A proline in a loop of the target stood out at this site, with side chains from two of the binder's recognition loops gathered around it. The target was a DUF1844 domain-containing protein from Desulfovibrionales, and the binder was a 121-residue nanobody.

Target sequence: MTDEGKSGCGCGGARGDATPQMPQVTFSTFILSLASSALVQLGEVPDPDTGRISENLLMGKHTIDVLTMLQDKTRACIDDDERRLLDGILYELRMKYVVKAK

Starting nanobody: EVQLVESGGGVVQPGGSLRLSCAASGFTINFLPLYWYRQAAGIERELIASINPAGSTYYVDSVKGRFTISRDNSENTMYLQMNSLRAEDTGLYYCAALLYDEEEGRFRLYWGQGTLVTVSS

Predicted complex (target, then binder):
């Protein structure tokens, strides 16, 4: 039995007593983050790291495939709002991909 | 109601500082890329700074080292700290965020109404 075995100790310091409230990570916020990445990769908005609009269709398709895998893996677990959001995201991303891939 | 509201613009002398705020309502900014654009008279709107969800930042050369973009996800607000202001920084400053609009079934870039910055002697 080790006294200092707790992996979370010391990081951030105060045990959250005075820690500012952080936004909650949810399934919806996660898939919206992935969709934002796909839109950057499809050249729909500027890349926030370079300031440029550029297309990486291979990565865009990869990100769409990740979202597709999540849809398949979570089908039995997500609620109706989450399902509707993920379905809508995938429909839009796939449509934009097809247009870009011409 | 989705809104982005810029504030903090004003008149300042060259070399001065201003801090712009972009308050979001109707959605949360966490995990989204966020952008500041600037539009000077007679010129098309240009991206000047951006911040990715992880906090990594980009600046155009003309503002690098003088401007600092930041986000406060707990207050749902983005900031632009502008130091060492110059006459060419005069313009209308807009914040923007990429959002999914469920009624339209698509992502679109949402804009604020802009805040005017005037740098003059």
């Amino acid at each position: 039995m080790t006294d200092e075995g707790k992996s979370g100790c010391g990081c951030g310091g105060a045990r959250g007593d005075a820690t500012p409230q952080m936004p909650q990570v949810t399934f919806s916020t996660f898939i919206l983050s992935l969709a934002s990445s796909a839109l950057v990769q499809l050249g729909e908005v500027p890349d926030p790291d370079t300031g440029r609009i550029s297309e990486n269709l291979l990565m865009g398709k990869h990100t769409i495939d990740v979202l597709t895998m999540l849809q398949d893996k979570t089908r039995a677990c997500i609620d109706d709002d989450e399902r509707r959001l993920l379905d809508g995201i995938l429909y839009e991303l796939r449509m934009k991909y097809v247009v870009k891939a011409k | 109601e989705v809104q982005l509201v810029e504030s903090g613009g004003g008149v300042v002398q060259p070399g001065g500082s201003l801090r712009l705020s972009c308050a979001a309502s109707g959605f949360t900014i966490n995990f989204l890329p966020l952008y500041w654009y600037r539009q000077a008279a007679g010129i098309e709107r240009e991206l000047i700074a951006s911040i990715n969800p992880a906090g990594s930042t980009y600046y155009v050369d003309s503002v690098k080292g003088r401007f600092t973009i930041s986000r406060d996800n707990s207050e749902n607000t983005m900031y632009l700290q502008m130091n060492s202001l110059r006459a060419e920084d005069t313009g209308l400053y807009y914040c923007a965020a990429l959002l999914y609009d469920e009624e339209e079934g698509r992502f679109r870039l949402y804009w604020g109404q802009g805040t005017l910055v005037t740098v003059s002697s």

Every structure and effect described here came from computational prediction, and none was measured. Residues were numbered sequentially along each chain, without an antibody numbering scheme.

That proline, target Pro48, met the binder's Pro33 and Tyr35 from CDR1 and Ser50 and Asn52 from CDR2. The binder's CDR3 laid Leu98, Tyr100 and Phe107 against the target's helices. Each mutation was made in the binder, on the current lead, which at first was the starting nanobody.

Per the model, leucine in place of Phe107 moved binding upward from the starting design. The phenylalanine had rested against target Leu32, Ala35, Leu39, Ile89 and Glu92. Leucine exchanged target Leu32 for Leu93 and kept the rest, including a hydrogen bond from its backbone to Glu92. Elsewhere, binder Leu32 reached target Leu32, and binder Leu109 reached target Val45. A branched aliphatic group may have fitted this largely nonpolar pocket better than a flat ring. This design became the current lead.

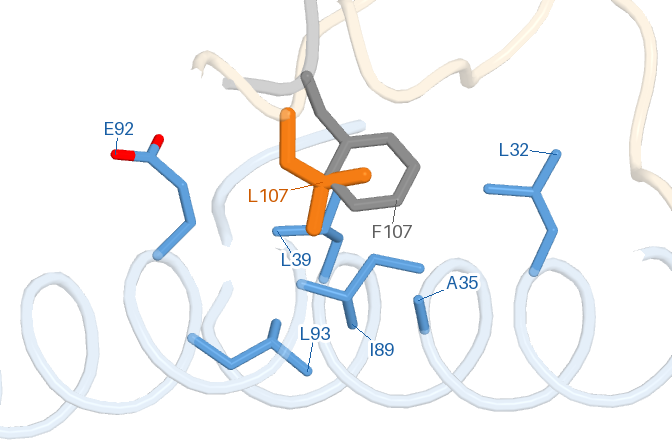
Leucine (orange) in place of Phe107 (gray), with target Leu32, Ala35, Leu39, Ile89, Glu92 and Leu93 in blue. Throughout, dashed lines are the polar contacts of just the one model drawn; some don't hold up in repeat predictions, and the text doesn't count them.

Arginine in place of Leu107 was flagged as probably binding far more loosely than the current lead. The model could not settle on a placement for this binder, so its contacts could not be read. Burying a long, charged side chain among nonpolar ones was a plausible cost, even with target Glu92 nearby. Leucine stayed.

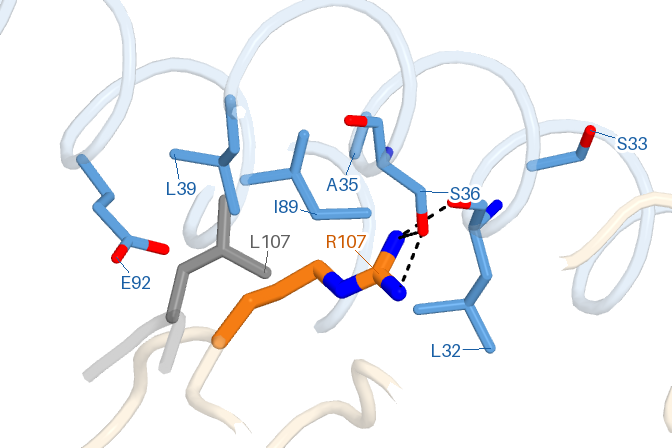
Arginine in place of Leu107, with target residues including Ala35, Leu39, Ile89 and Glu92.

On a quick pass, glycine in place of Leu107 seemed to hurt predicted binding badly. The backbone hydrogen bond to target Glu92 survived, but all the side-chain packing vanished, as did the contact between binder Leu32 and target Leu32. New contacts from binder Tyr100 to target Gly88 and Glu92, and from binder Glu102 to target Leu85, apparently could not compensate for an empty pocket. The mutation was dropped.

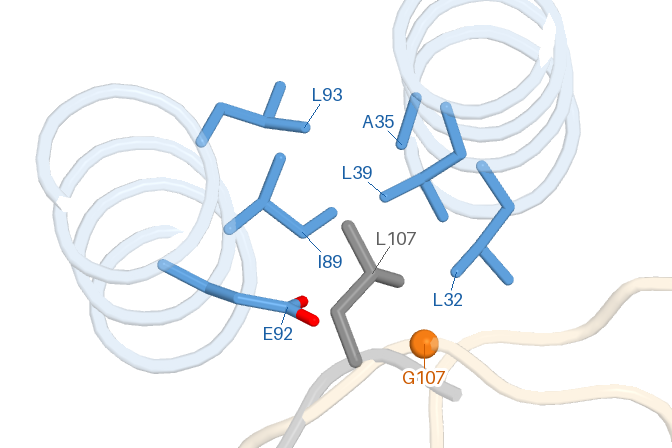
Glycine in place of Leu107, with target Leu32, Ala35, Leu39, Ile89, Glu92 and Leu93.

From what the model said, alanine in place of Pro33 likely diminished binding by a wide margin. The proline had spanned target Ser36 on a helix and Pro48 on the loop, whereas alanine reached only Pro48. The ring probably helped by bridging those surfaces, and perhaps by stiffening CDR1. Pro33 was retained.

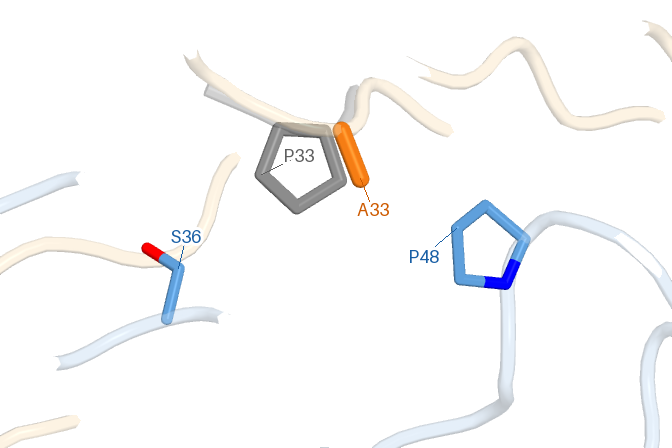
Alanine in place of Pro33, with target Ser36 and Pro48.

Once glycine stood in place of Arg108, the binder was predicted to grip the target more tightly than the current lead did. The arginine had made no lasting contact, and glycine only grazed target Leu39, so contacts hardly explained the gain. A more pliable backbone may have helped neighboring Leu107 settle. This design became the current lead, carrying Leu107 and Gly108.

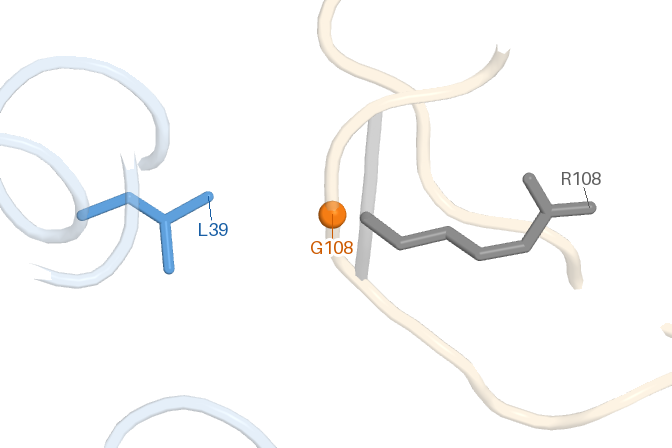
Glycine in place of Arg108, with target Leu39.

Relative to the current lead, phenylalanine in place of Tyr35 left the modelled association about the same. The hydrogen bond to the backbone of target Pro46 disappeared with the hydroxyl, while the ring still lay against Pro46 and Pro48. Aromatic rings pair well with prolines, and that packing appeared sufficient here. The lead kept its tyrosine.

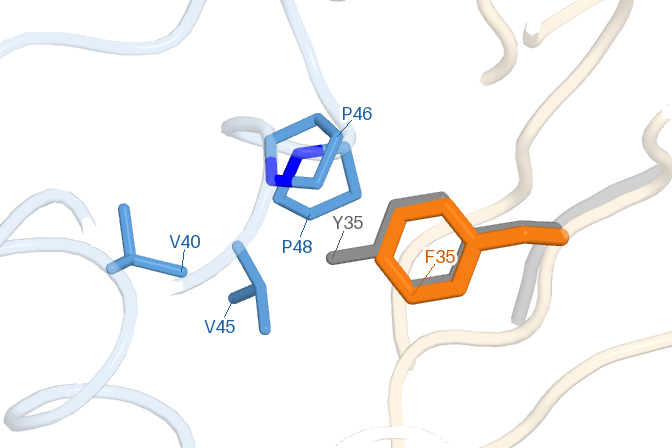
Phenylalanine in place of Tyr35, with target Val40, Val45, Pro46 and Pro48.

With phenylalanine back in place of Leu107, now beside Gly108, computed binding moved downward. In the current lead, leucine touched target Ala35, Leu39, Glu92 and Leu93, and its backbone hydrogen-bonded to Glu92 and Lys96. Phenylalanine kept that packing and added target Ile89, but lost the hydrogen bonds. The bulkier ring may have displaced the CDR3 backbone. Leucine remained, having been preferred with either neighbor at position 108.

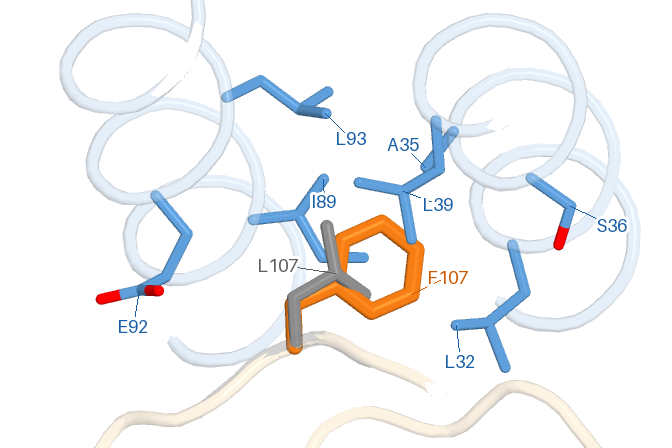
Phenylalanine in place of Leu107, with target residues including Ala35, Leu39, Ile89, Glu92 and Leu93.

Isoleucine in place of the binder's Leu32 was flagged as probably indistinguishable from the current lead. The leucine had touched target Leu32, while isoleucine found no steady partner. That nonpolar contact therefore seemed dispensable, and the mutation was not carried forward.

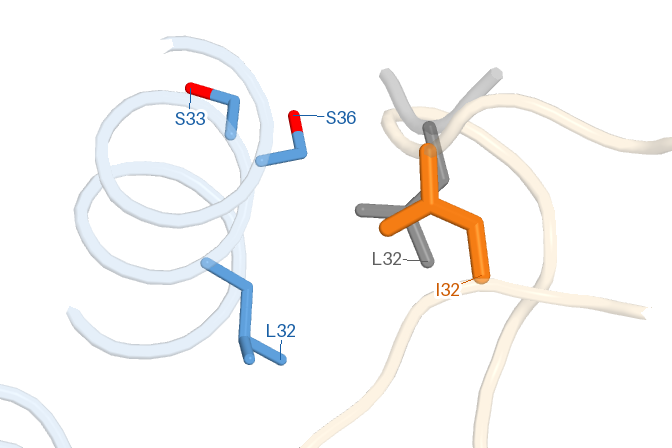
Isoleucine in place of binder Leu32, with target Leu32, Ser33 and Ser36.

A quick look at proline in place of Tyr35 suggested severe harm to predicted binding. No reliable arrangement of the complex emerged. Proline removed the aromatic ring that had covered target Pro46 and Pro48, and, lacking a backbone NH, could also have disturbed the nanobody's strand. The two explanations could not be separated, and the design was set aside.

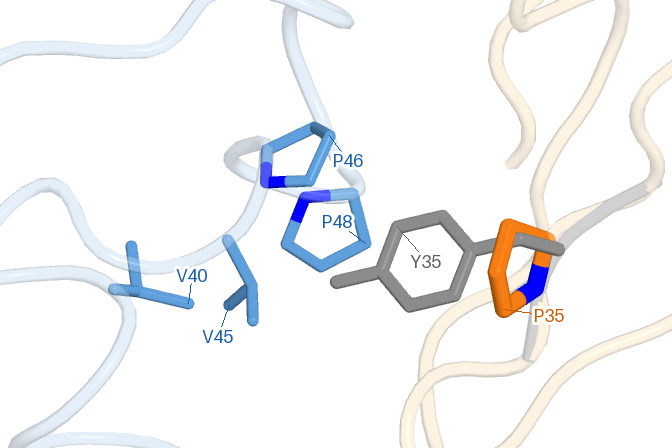
Proline in place of Tyr35, laid onto the earlier design's pose, with target Val40, Val45, Pro46 and Pro48.

Going by the model, valine in place of Ile51 likely had no effect on binding. Both residues merely brushed target Pro48, so shortening this CDR2 side chain changed little at the interface. The current lead stood.

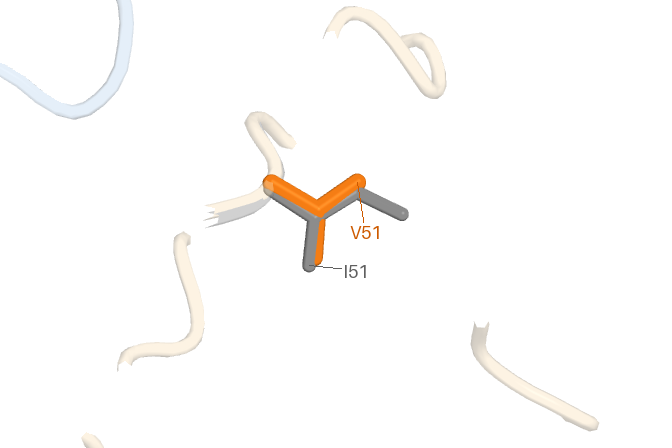
Valine in place of Ile51, with no target residue close enough to be drawn.

Once glutamine was put in place of Leu107, the binder was expected to grip far more loosely than the current lead. Glutamine hydrogen-bonded to target Glu92 and to the backbone of Ala35 and Ser36, but lost the packing on Leu93 and the backbone bond to Lys96. Binder Tyr100 took over from binder Leu32 against target Leu32, and binder Arg106 met target Glu92. The new hydrogen bonds probably failed to repay the cost of stripping water from an amide in a greasy pocket. The mutation was discarded.

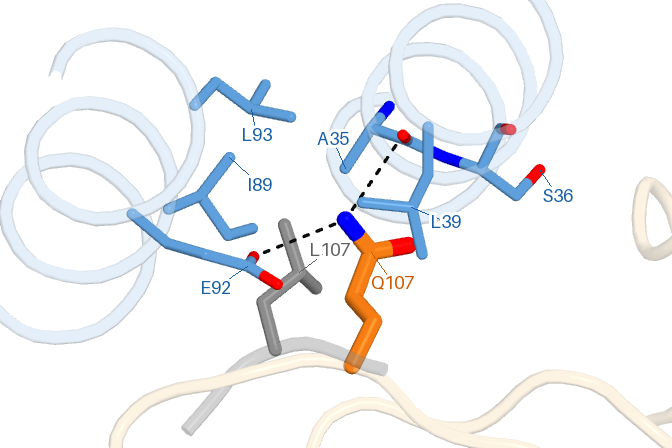
Glutamine in place of Leu107, with target Ala35, Ser36, Leu39, Ile89, Glu92 and Leu93.

Compared with the current lead, serine in place of Ala54 did not appreciably alter the predicted association. Neither residue held a contact with the target, which presumably left the added hydroxyl little to contribute. Alanine was kept.

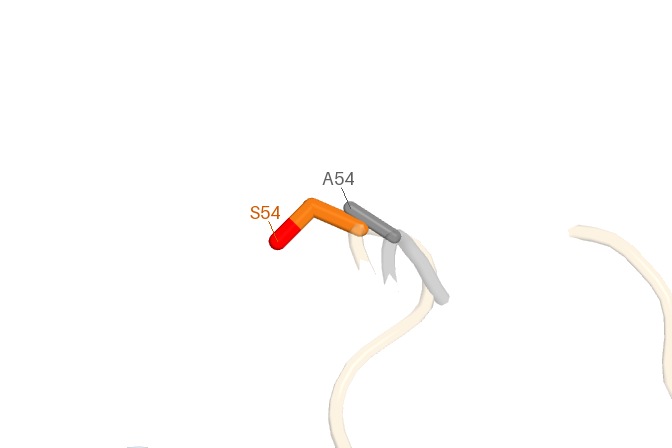
Serine in place of Ala54, with no target residue near enough to show.

Per the model, methionine in place of Ile51 moved binding neither up nor down. The longer, more flexible side chain found no new partner, and the residue still only skimmed target Pro48. The current lead was unchanged.

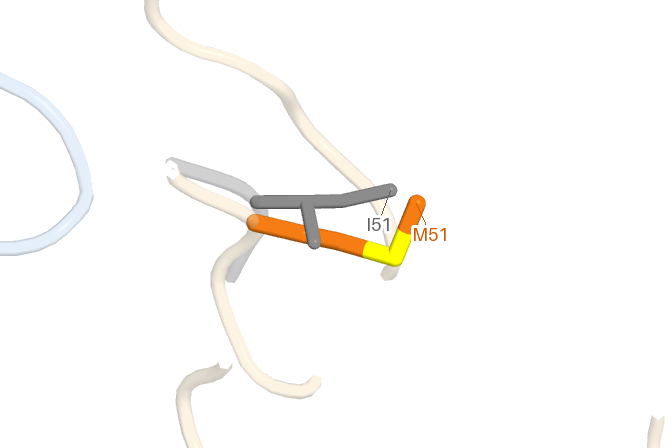
Methionine in place of Ile51, with no target residue within drawing range.

Isoleucine in place of Leu109 was noted as probably level with the current lead in predicted binding. Leucine had packed against target Val45, and isoleucine touched it only faintly. Moving the branch point thus thinned a contact at no evident cost, and the mutation was not adopted.

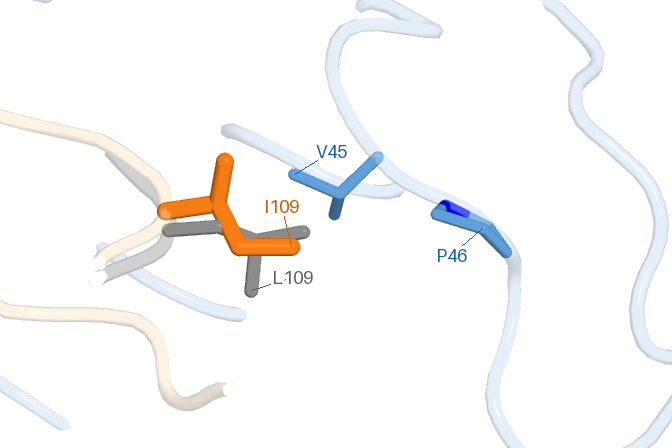
Isoleucine in place of Leu109, with target Val45 and Pro46.

On a quick pass, threonine in place of the binder's Leu32 seemed neutral for computed binding. Packing against target Leu32 gave way to a hydrogen bond with target Ser36, and binder Ser56 gained one with target Asp49. The position apparently accepted a small polar residue as readily as a nonpolar one. The lead kept leucine.

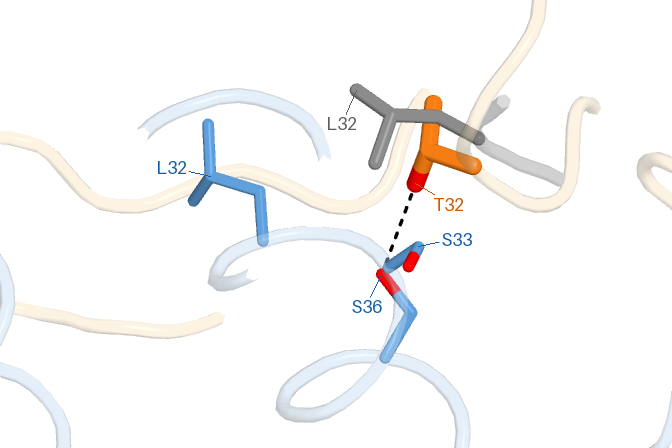
Threonine in place of binder Leu32, with target Leu32, Ser33 and Ser36.

From what the model said, arginine in place of Ile51 likely made no difference to binding. Like isoleucine, it scarcely reached target Pro48, and the hydrogen bond from binder Ser56 to target Asp49 appeared again. Tolerance of even a charge suggested that side chain 51 took little part in the interface, though this said little about the nanobody's stability. Isoleucine stayed.

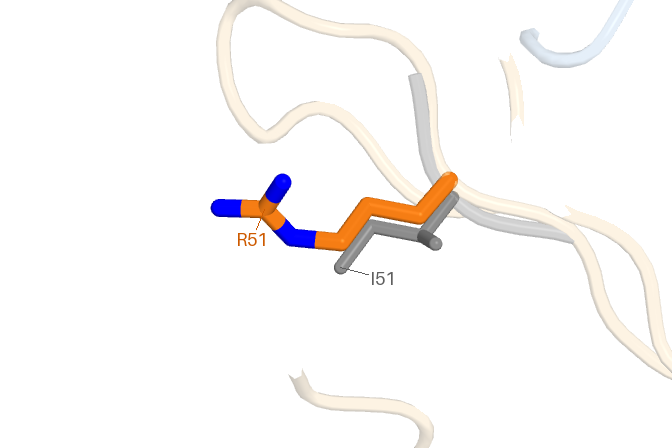
Arginine in place of Ile51, with no target residue close enough to appear.

Once tyrosine stood in place of Leu109, the binder was predicted to hold the target more tightly than the current lead did. Both residues packed against target Val45, while hydrogen bonds were gained from binder Thr28 to target Thr29 and from binder Ser56 to target Asp49. The Ser56 bond had also appeared in neutral designs, so it was unlikely to explain the gain alone. The broader ring may have covered Val45 better or subtly reseated the binder. This mutation was kept.

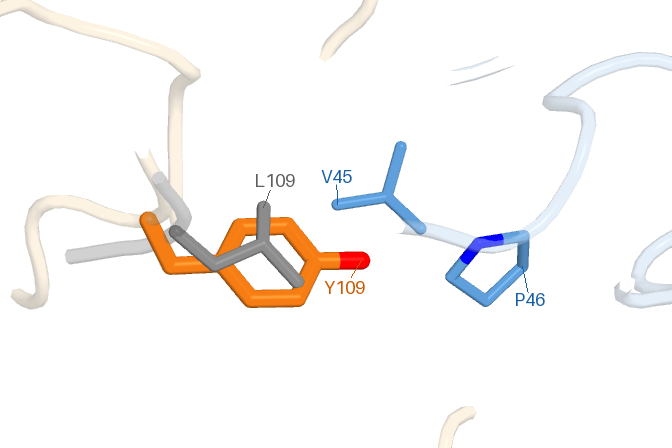
Tyrosine in place of Leu109, with target Val45 and Pro46.

That design was the best overall, combining leucine in place of Phe107, glycine in place of Arg108 and tyrosine in place of Leu109. Its predicted binding was far better than that of the starting nanobody, and its interface was modelled with confidence.

Final nanobody: EVQLVESGGGVVQPGGSLRLSCAASGFTINFLPLYWYRQAAGIERELIASINPAGSTYYVDSVKGRFTISRDNSENTMYLQMNSLRAEDTGLYYCAALLYDEEEGRLGYYWGQGTLVTVSS

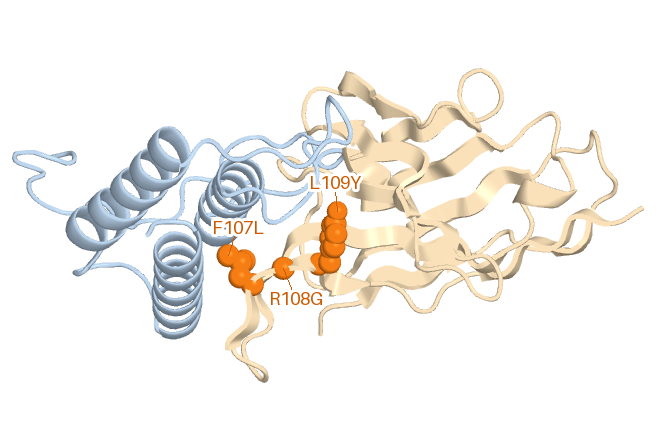
The final complex, with the target in pale blue, the binder in pale orange and the side chains that differ from the start as orange spheres.

For this target, the predictions favored a binder that engaged both the helices and the proline-bearing loop. Against the helices, they favored leucine at binder position 107, among target Ala35, Leu39 and Leu93, with its backbone bonded to Glu92. Glycine was preferred at 108, and tyrosine at 109 against target Val45. At the loop, they favored proline at binder position 33, bridging target Ser36 and Pro48, and an aromatic ring at 35, with or without a hydroxyl.

Binder positions 32, 51 and 54 tolerated every mutation tried. Other contacts, including those of binder Tyr58, Leu98 and Tyr100 and a final salt bridge from binder Glu102 to target Arg84, went untested. The predictions argued against phenylalanine at 107, and much more strongly against alanine at 33, proline at 35, and a charged, polar or absent side chain at 107.